# Fitting a minibinder to a Brix domain protein

A protein surface that mixes greasy side chains with charged ones poses a chemical problem: a binder must cover the first without stranding the second away from water. Here that surface belonged to a probable Brix domain-containing ribosomal biogenesis protein from Methanobrevibacter.

Target sequence: MLISTSRKPSQKTRKFCKNLAHSTGSTSVNRGKMNMRELLLKALELDEFNLAVVNELKGNPSKITFYSNKGEVLLVILIGASLEFEKLNIAPSKLKIVSHVKKLDVLSEILDIELADKAEDNYILISSDDDLVAKINFINKFGDKTNFQINVKKILEGTHE

Starting 65-residue binder: QEEFEELVRELAEFYGLNEKEEEEMKAFIEEALEAAEANFSDKSRLSIILEAADEFMDRLEDERQ

The predicted pose of the binder on its target:
Amino acid sequence: MLISTSRKPSQKTRKFCKNLAHSTGSTSVNRGKMNMRELLLKALELDEFNLAVVNELKGNPSKITFYSNKGEVLLVILIGASLEFEKLNIAPSKLKIVSHVKKLDVLSEILDIELADKAEDNYILISSDDDLVAKINFINKFGDKTNFQINVKKILEGTHE
Amino acid sequence: QEEFEELVRELAEFYGLNEKEEEEMKAFIEEALEAAEANFSDKSRLSIILEAADEFMDRLEDERQ
């Protein structure tokens, strides 16, 4: 997947995209002045089939829109994220997703990462929460939860089904 | 139409738009929908709405700077 941003992103948003790229085996690129068509062409040039655009609110990464290679919206989530960056120790080629939130199972297809019922290490955990739609945690290749967490506050209604 | 109005309202709330800015964004999105129809676009209505909203916000933020 290719990851980019709105124009003129904050440093917090740039760090988030770098973390997201490293933790999912995706590629992050600077938006620059590219429009959506140019971003989709960039994704094709880099052999990426899907595009994520991260928008910010008051300098914080706050929305992710996932697009197909044709520019179709696949998913839109409103988020809060940990902004601490650490060495993640993730092996991208061996990632799995363990999902307990059915509406987010589509992330397997978007990210091209296999869904699994269980994993011991090196996986993305999508769990339910009382105050959130979901939490997304990243478990490293040693089985330890990293400090990188994405809180899913809302899925925009026009993005499922 | 109800789904469109609700989505515009949710986007306006997310971006913290005032009533004037919300109406401007809605009009911008409506123009994008009309242009897509006129060009026989195969993009979904939702894709057009969200791309247009993002473009509107990029332009609005440029004007505020």

All structures and binding outcomes here were computed rather than measured. Each step altered the current lead, the best design up to that point, and was compared with it.

## Step 1: p.Leu50Tyr

Binder Leu50, in helix 3, had no assignable contacts because the starting design lacked a reliable pose. Following p.Leu50Tyr, the binder was predicted to bind more tightly and became the current lead. Tyr50 packed against target Val76 and Glu157 and hydrogen-bonded to the latter. A ring tipped with a hydroxyl probably suited this half-greasy, half-charged spot.

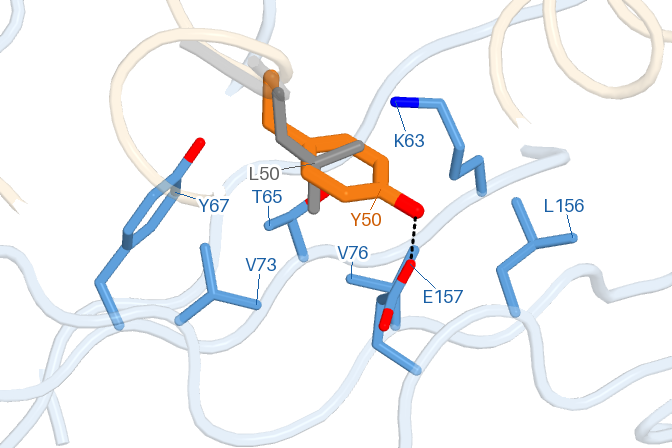
Binder p.Leu50Tyr near target Val76 and Glu157, with the old side chain gray, the new one orange and target residues blue. These views use one predicted model apiece and draw its polar contacts as dashes; a bond that most other predictions lack is treated as absent in the text.

## Step 2: p.Leu11Trp

Binder Leu11, in helix 1, grazed target Leu156. The thing to know about p.Leu11Trp is that it greatly weakened the predicted interaction, and it was dropped. No dependable pose remained, perhaps because the bulky indole could not fit.

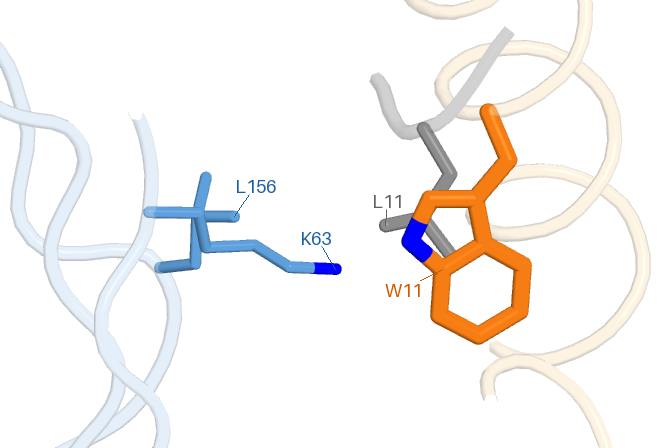
Binder p.Leu11Trp near target Lys63 and Leu156.

## Step 3: p.Asp58Gln

Binder Asp58, in helix 3, packed and formed a salt bridge with target Arg7. The computed verdict was neutral, so Asp58 stayed. Glutamine kept the packing without the bridge, and binder Asp54 lost its hydrogen bond to target Asn55. Neither link seemed essential.

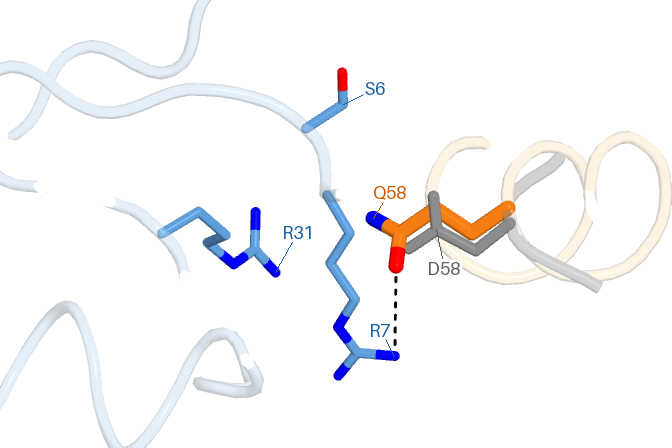
Binder p.Asp58Gln near target Ser6 and Arg7.

## Step 4: p.Ser47Tyr

Binder Ser47, in helix 3, hydrogen-bonded to the backbone of target Gly71. With p.Ser47Tyr, the binder likely ranked above the current lead, which it replaced. The ring lay against target Met36, Leu40, Tyr67 and Gly71. Covering this hydrophobic patch plausibly outweighed the lost bond.

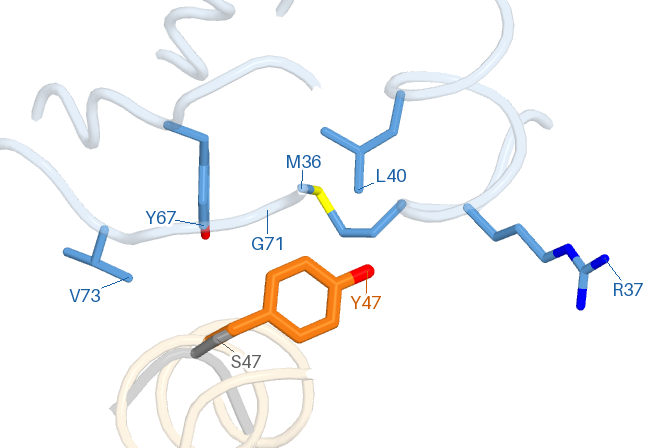
Binder p.Ser47Tyr near target Met36, Leu40, Tyr67 and Gly71.

## Step 5: p.Lys43Leu

The binder's loop residue Lys43 brushed target Leu40 and Lys70. Following the change, it was expected to bind about as tightly as the current lead, and Lys43 stayed. Leucine only skimmed target Lys70, apparently finding little to bury.

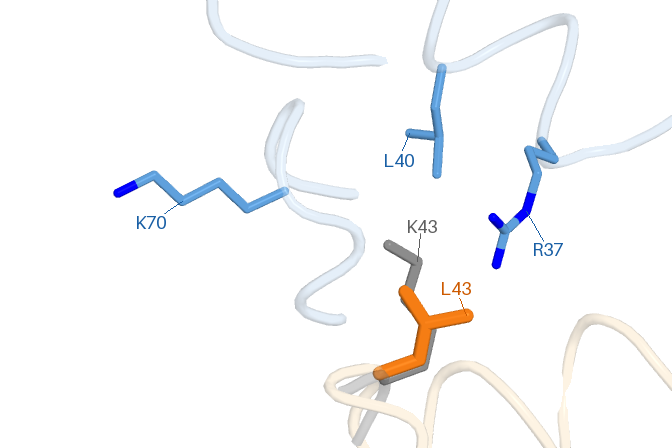
Binder p.Lys43Leu near target Leu40 and Lys70.

## Step 6: p.Tyr50Ile/p.Glu51Val/p.Asp54Ser

In binder helix 3, Tyr50 held target Val76 and Glu157, Glu51 touched target Met36, and Asp54 bonded to target Asn55 and Lys63. Together the changes weakened the predicted interaction and were discarded.

Ile50 packed against target Thr65 and Val73 instead, Val51 still met Met36, and Ser54 merely grazed Asn55. Binder Glu55 and Asp58 also lost their salt bridges to target Arg7. The missing polar links may have mattered, but no single change could be blamed.

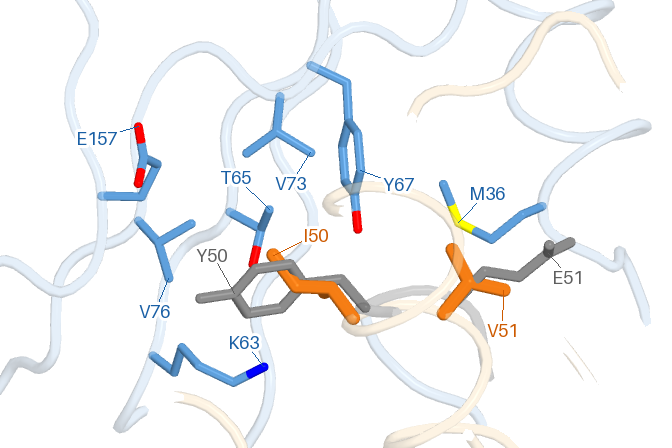
Binder p.Tyr50Ile/p.Glu51Val near target Met36, Thr65, Val73 and Val76.

## Step 7: p.Glu31Arg

Binder Glu31, in helix 2, had no lasting target contact. The computed verdict was a gain, and Arg31 was carried forward. It had no lasting contact either, so the contacts did not explain the result.

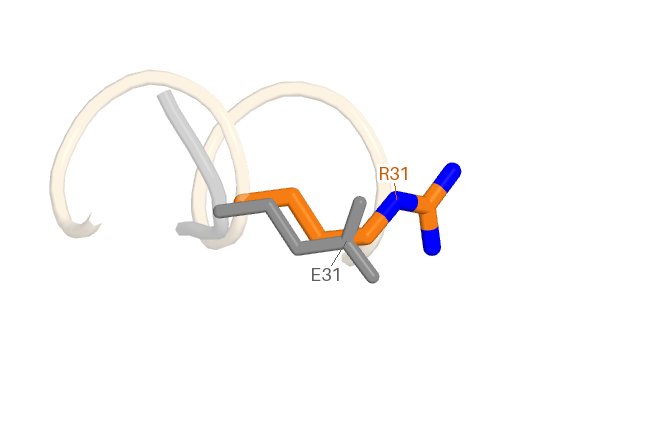
Binder p.Glu31Arg, with no target residue near enough to draw.

## Step 8: p.Glu55Gln

Binder Glu55, in helix 3, formed a salt bridge with target Arg7. With p.Glu55Gln, the binder likely ranked below the current lead, so Glu55 stayed. Glutamine made no stable contact, and binder Asp58 lost its own bridge to Arg7. Losing both charge pairs may have been costly in this pose.

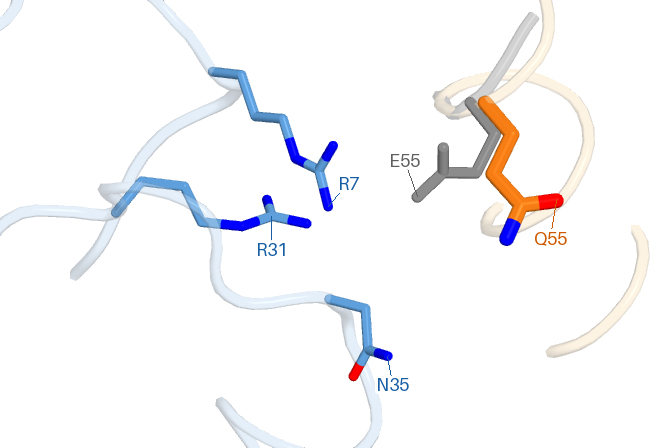
Binder p.Glu55Gln near target Arg7, Arg31 and Asn35.

## Step 9: p.Asp58Glu

Binder Asp58 was still paired with target Arg7. Following p.Asp58Glu, predicted binding was about unchanged, and the current lead stood. Glutamate preserved the packing and salt bridge, while binder Tyr15 gained a hydrogen bond to target Lys63. Either acid seemed able to reach the arginine.

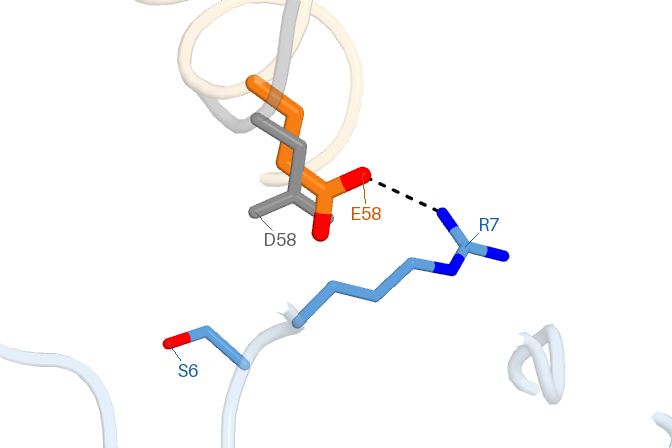
Binder p.Asp58Glu near target Ser6 and Arg7.

## Step 10: p.Glu6Arg

Binder Glu6, in helix 1, made no persistent target contact. The charge reversal left the modelled interaction essentially alone and was not kept. Arg6 found no partner either, which probably explained the indifference.

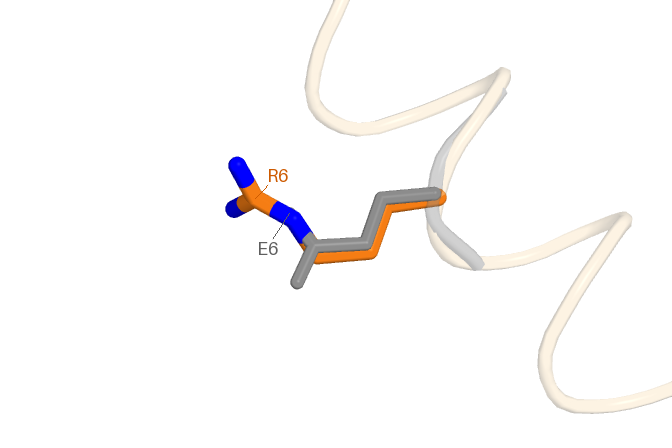
Binder p.Glu6Arg, with no target residue within drawing range.

## Step 11: p.Glu6Arg/p.Leu7Ile/p.Asp58Glu

Binder Glu6 had no partner, its neighbor Leu7 grazed target Glu157, and binder Asp58 paired with target Arg7. The computed verdict was a gain, and all three changes entered the current lead.

Arg6 now formed a salt bridge with target Glu157 and hydrogen-bonded to the backbone of target Leu156. Ile7 still only grazed Glu157, while Glu58 added a bond to the Arg7 backbone. Since the changes at 6 and 58 had each been neutral alone, the benefit presumably came from Ile7 or from the combination.

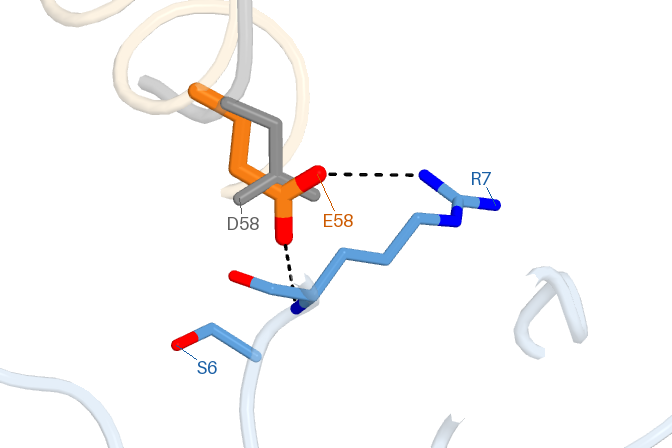
Binder p.Asp58Glu, one of this step's changes, near target Ser6 and Arg7.

## Step 12: p.Ile7Ala/p.Leu11Phe/p.Asp62Tyr

Binder Ile7 brushed target Glu157, Leu11 rested on target Lys63, and Asp62, in helix 3, paired with target Lys8. With these changes, the binder likely ranked far below the current lead, and they were rejected.

Phe11 touched target Lys63 and Leu156, but Ala7 and Tyr62 had no stable contacts, and binder Arg6 lost its backbone bond. Crowding at position 11 would fit the tryptophan result, although the other changes could also have been responsible.

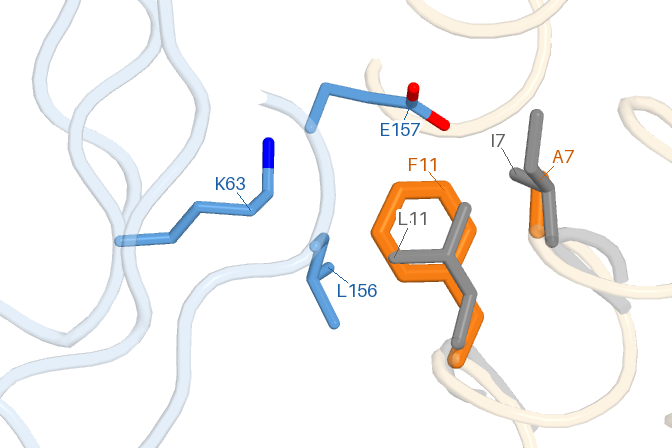
Binder p.Ile7Ala/p.Leu11Phe near target Lys63, Leu156 and Glu157.

## Step 13: p.Glu51Val/p.Met57Leu/p.Glu58Asp

In binder helix 3, Glu51 touched target Met36, Met57 had no regular target contact, and Glu58 held target Arg7. Following these changes, the binder was predicted to bind more tightly and became the current lead.

Val51 kept the Met36 contact, binder Leu57 stayed off the target, and Asp58 hydrogen-bonded to target Asn55. Binder Leu11 gained packing against target Leu156, and binder Tyr15 bonded to the backbone of target Glu56. Salt bridges to target Arg7 and Lys8 disappeared, so they were apparently dispensable here. Valine may have suited methionine better than an acid did, but its effect was not isolated.

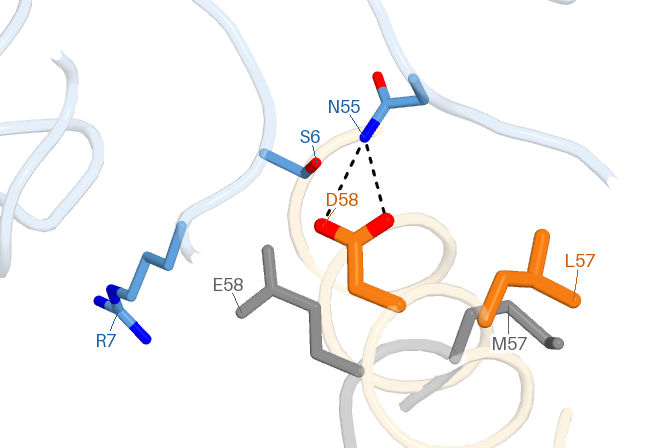
Binder p.Met57Leu/p.Glu58Asp near target Ser6, Arg7 and Asn55.

## Step 14: p.Tyr15Leu/p.Tyr50Asn/p.Gln65Lys

Binder Tyr15, in helix 1, engaged target Glu56 and Leu57; Tyr50 covered target Val76, Leu156 and Glu157; and terminal Gln65 skimmed target Lys58 and Gly59. This set greatly weakened the predicted interaction and was dropped.

Leu15 kept the packing without the hydrogen bond, Asn50 made only glancing contacts, and Lys65 bonded to the backbone of target Lys8. Binder Glu10 also lost its salt bridge to target Lys154. Removing both tyrosines probably cost too much contact.

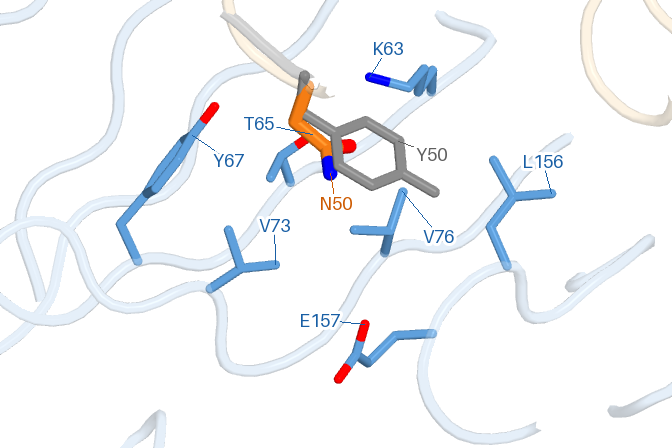
Binder p.Tyr50Asn, one of this step's changes, near target Val76, Leu156 and Glu157.

## Step 15: p.Glu10Leu/p.Phe14Asn/p.Lys43Val

In binder helix 1, Glu10 lay against target Lys154 and Leu156, pairing with the lysine, and Phe14 covered target Leu57, Ser62 and Leu78. Binder Lys43 touched target Gly71. The computed verdict was a loss, so the current lead stood.

Leu10 packed without the salt bridge, Asn14 bonded to Ser62 and touched Leu78 but left Leu57, and Val43 lost contact. One new hydrogen bond seemingly could not repay these combined losses.

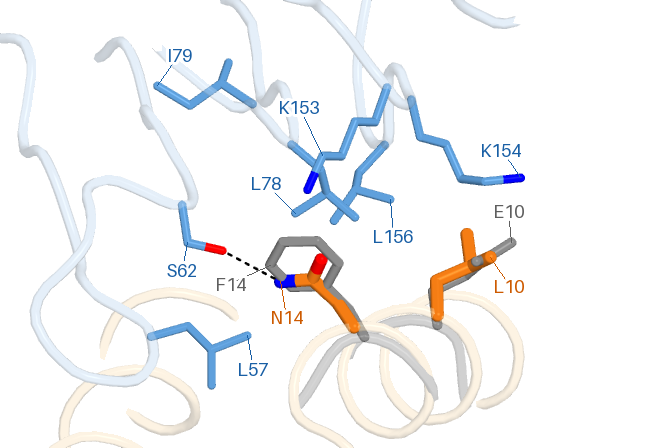
Binder p.Glu10Leu/p.Phe14Asn near target Leu57, Ser62, Leu78 and Lys154.

## Step 16: p.Glu61Gln

Binder Glu61, in helix 3, touched target Leu57 and bonded to the backbone of target Lys58. With p.Glu61Gln, the binder likely ranked alongside the current lead, and Glu61 stayed. Glutamine bonded to the backbone at target Glu56 and Lys58, suggesting that charge was unnecessary here.

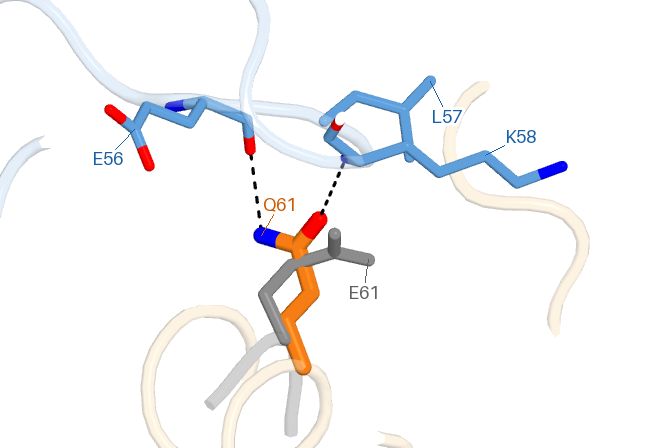
Binder p.Glu61Gln near target Glu56, Leu57 and Lys58.

## Step 17: p.Leu46Ala/p.Tyr50Lys/p.Asp54Leu

Along binder helix 3, Leu46 touched target Val73 and Glu157, Tyr50 covered the patch around target Val76, and Asp54 paired with target Lys63. Following these changes, the binder was expected to bind far less tightly, and they were discarded. No reliable pose survived, plausibly because neighboring packing contacts and a charge pair vanished together.

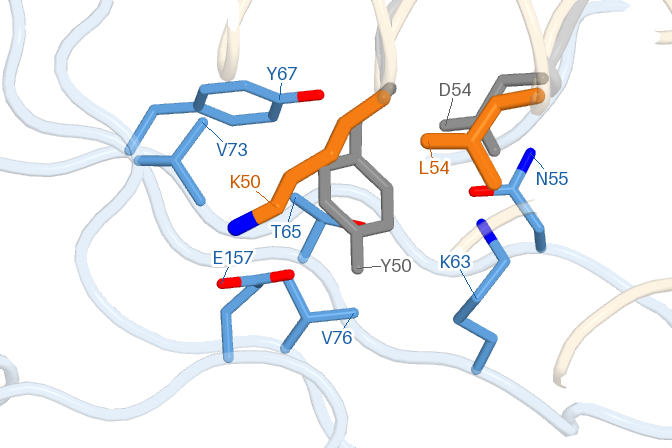
Binder p.Tyr50Lys/p.Asp54Leu, overlaid on the current lead's pose, near target Lys63, Val76 and Glu157.

## Step 18: p.Lys43Arg/p.Leu46Asn/p.Gln65Thr

Binder Lys43 touched target Gly71, Leu46 met target Val73 and Glu157, and Gln65 brushed target Lys58 and Gly59. The changes left the predicted interaction about the same and were not adopted. Arg43 bonded to the backbone of target Lys70, Asn46 kept Val73 and hydrogen-bonded to Glu157, and Thr65 lost contact. These positions appeared to tolerate polar alternatives.

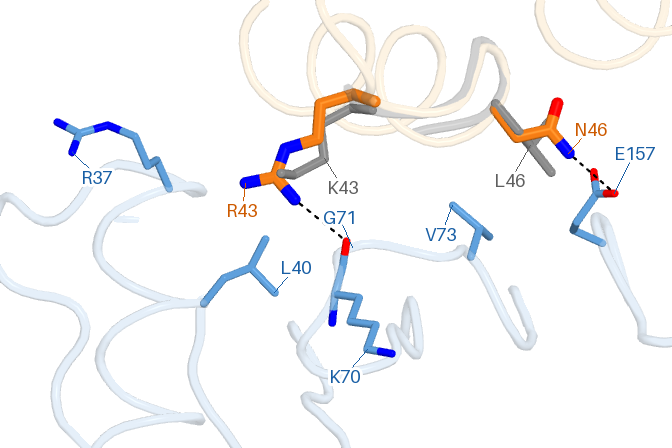
Binder p.Lys43Arg/p.Leu46Asn near target Lys70, Val73 and Glu157.

## Step 19: p.Tyr15Trp/p.Leu46Trp/p.Tyr50Met

Binder Tyr15 and Tyr50 hydrogen-bonded to target Glu56 and Glu157, respectively, and Leu46 lay against target Val73 and Glu157. The computed verdict was a loss, and the changes were dropped.

Trp15 touched target Leu57 and Lys63, and Trp46 spread from target Val73 to Gly158, but Met50 retained only target Val76. Both tyrosine hydrogen bonds disappeared, as did binder Arg6's salt bridge to Glu157. Added bulk apparently could not replace them.

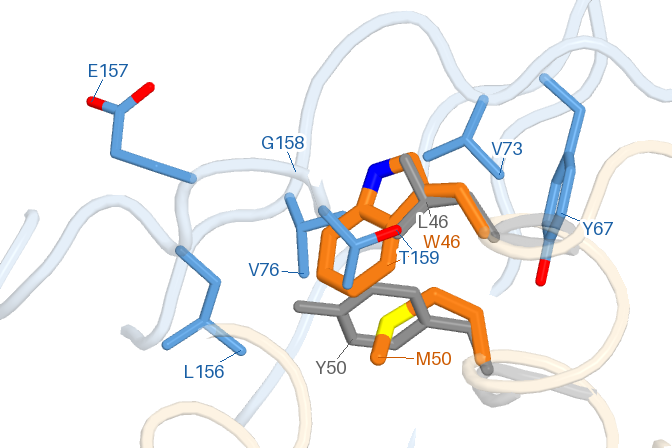
Binder p.Leu46Trp/p.Tyr50Met near target Val73, Val76, Leu156 and Glu157.

## What this target wants

The best design came from step 13. Its interface was modelled with confidence, and its predicted binding far exceeded that of the starting design.

Final sequence: QEEFERIVRELAEFYGLNEKEEEEMKAFIERALEAAEANFSDKSRLYIIYVAADEFLDRLEDERQ

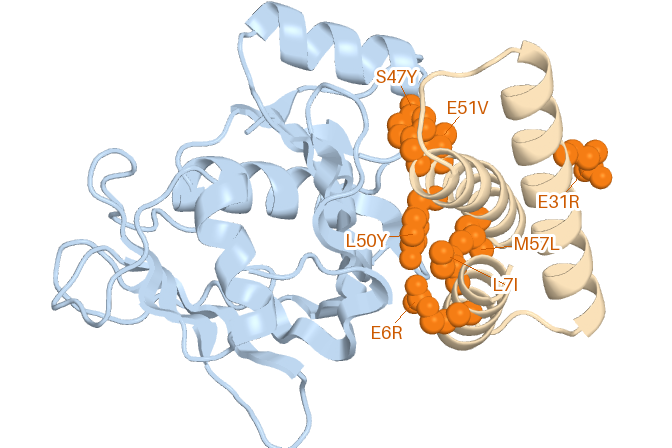
The final complex, with the target pale blue, the binder pale orange and side chains that differ from the start as orange spheres.

The predictions most clearly favored two tyrosines on binder helix 3: Tyr47 over target Met36, Leu40 and Tyr67, and Tyr50 against target Val76 and Leu156, bonding to Glu157. With less direct support, they favored a medium aliphatic side chain at binder position 11, and rings at 14 and 15 against target Leu57.

Around this packing, the favored design paired binder Arg6 with target Glu157, Glu10 with target Lys154, and Asp54 with target Lys63. Binder positions 43, 46, 58 and 61 were more forgiving, and Arg31 helped for reasons the contacts did not reveal.

The predictions argued against tryptophan at binder position 11, and against neutralizing Glu55 while it paired with target Arg7. They also disfavored every variant that replaced Tyr50 or Asp54, although those changes were never tested alone.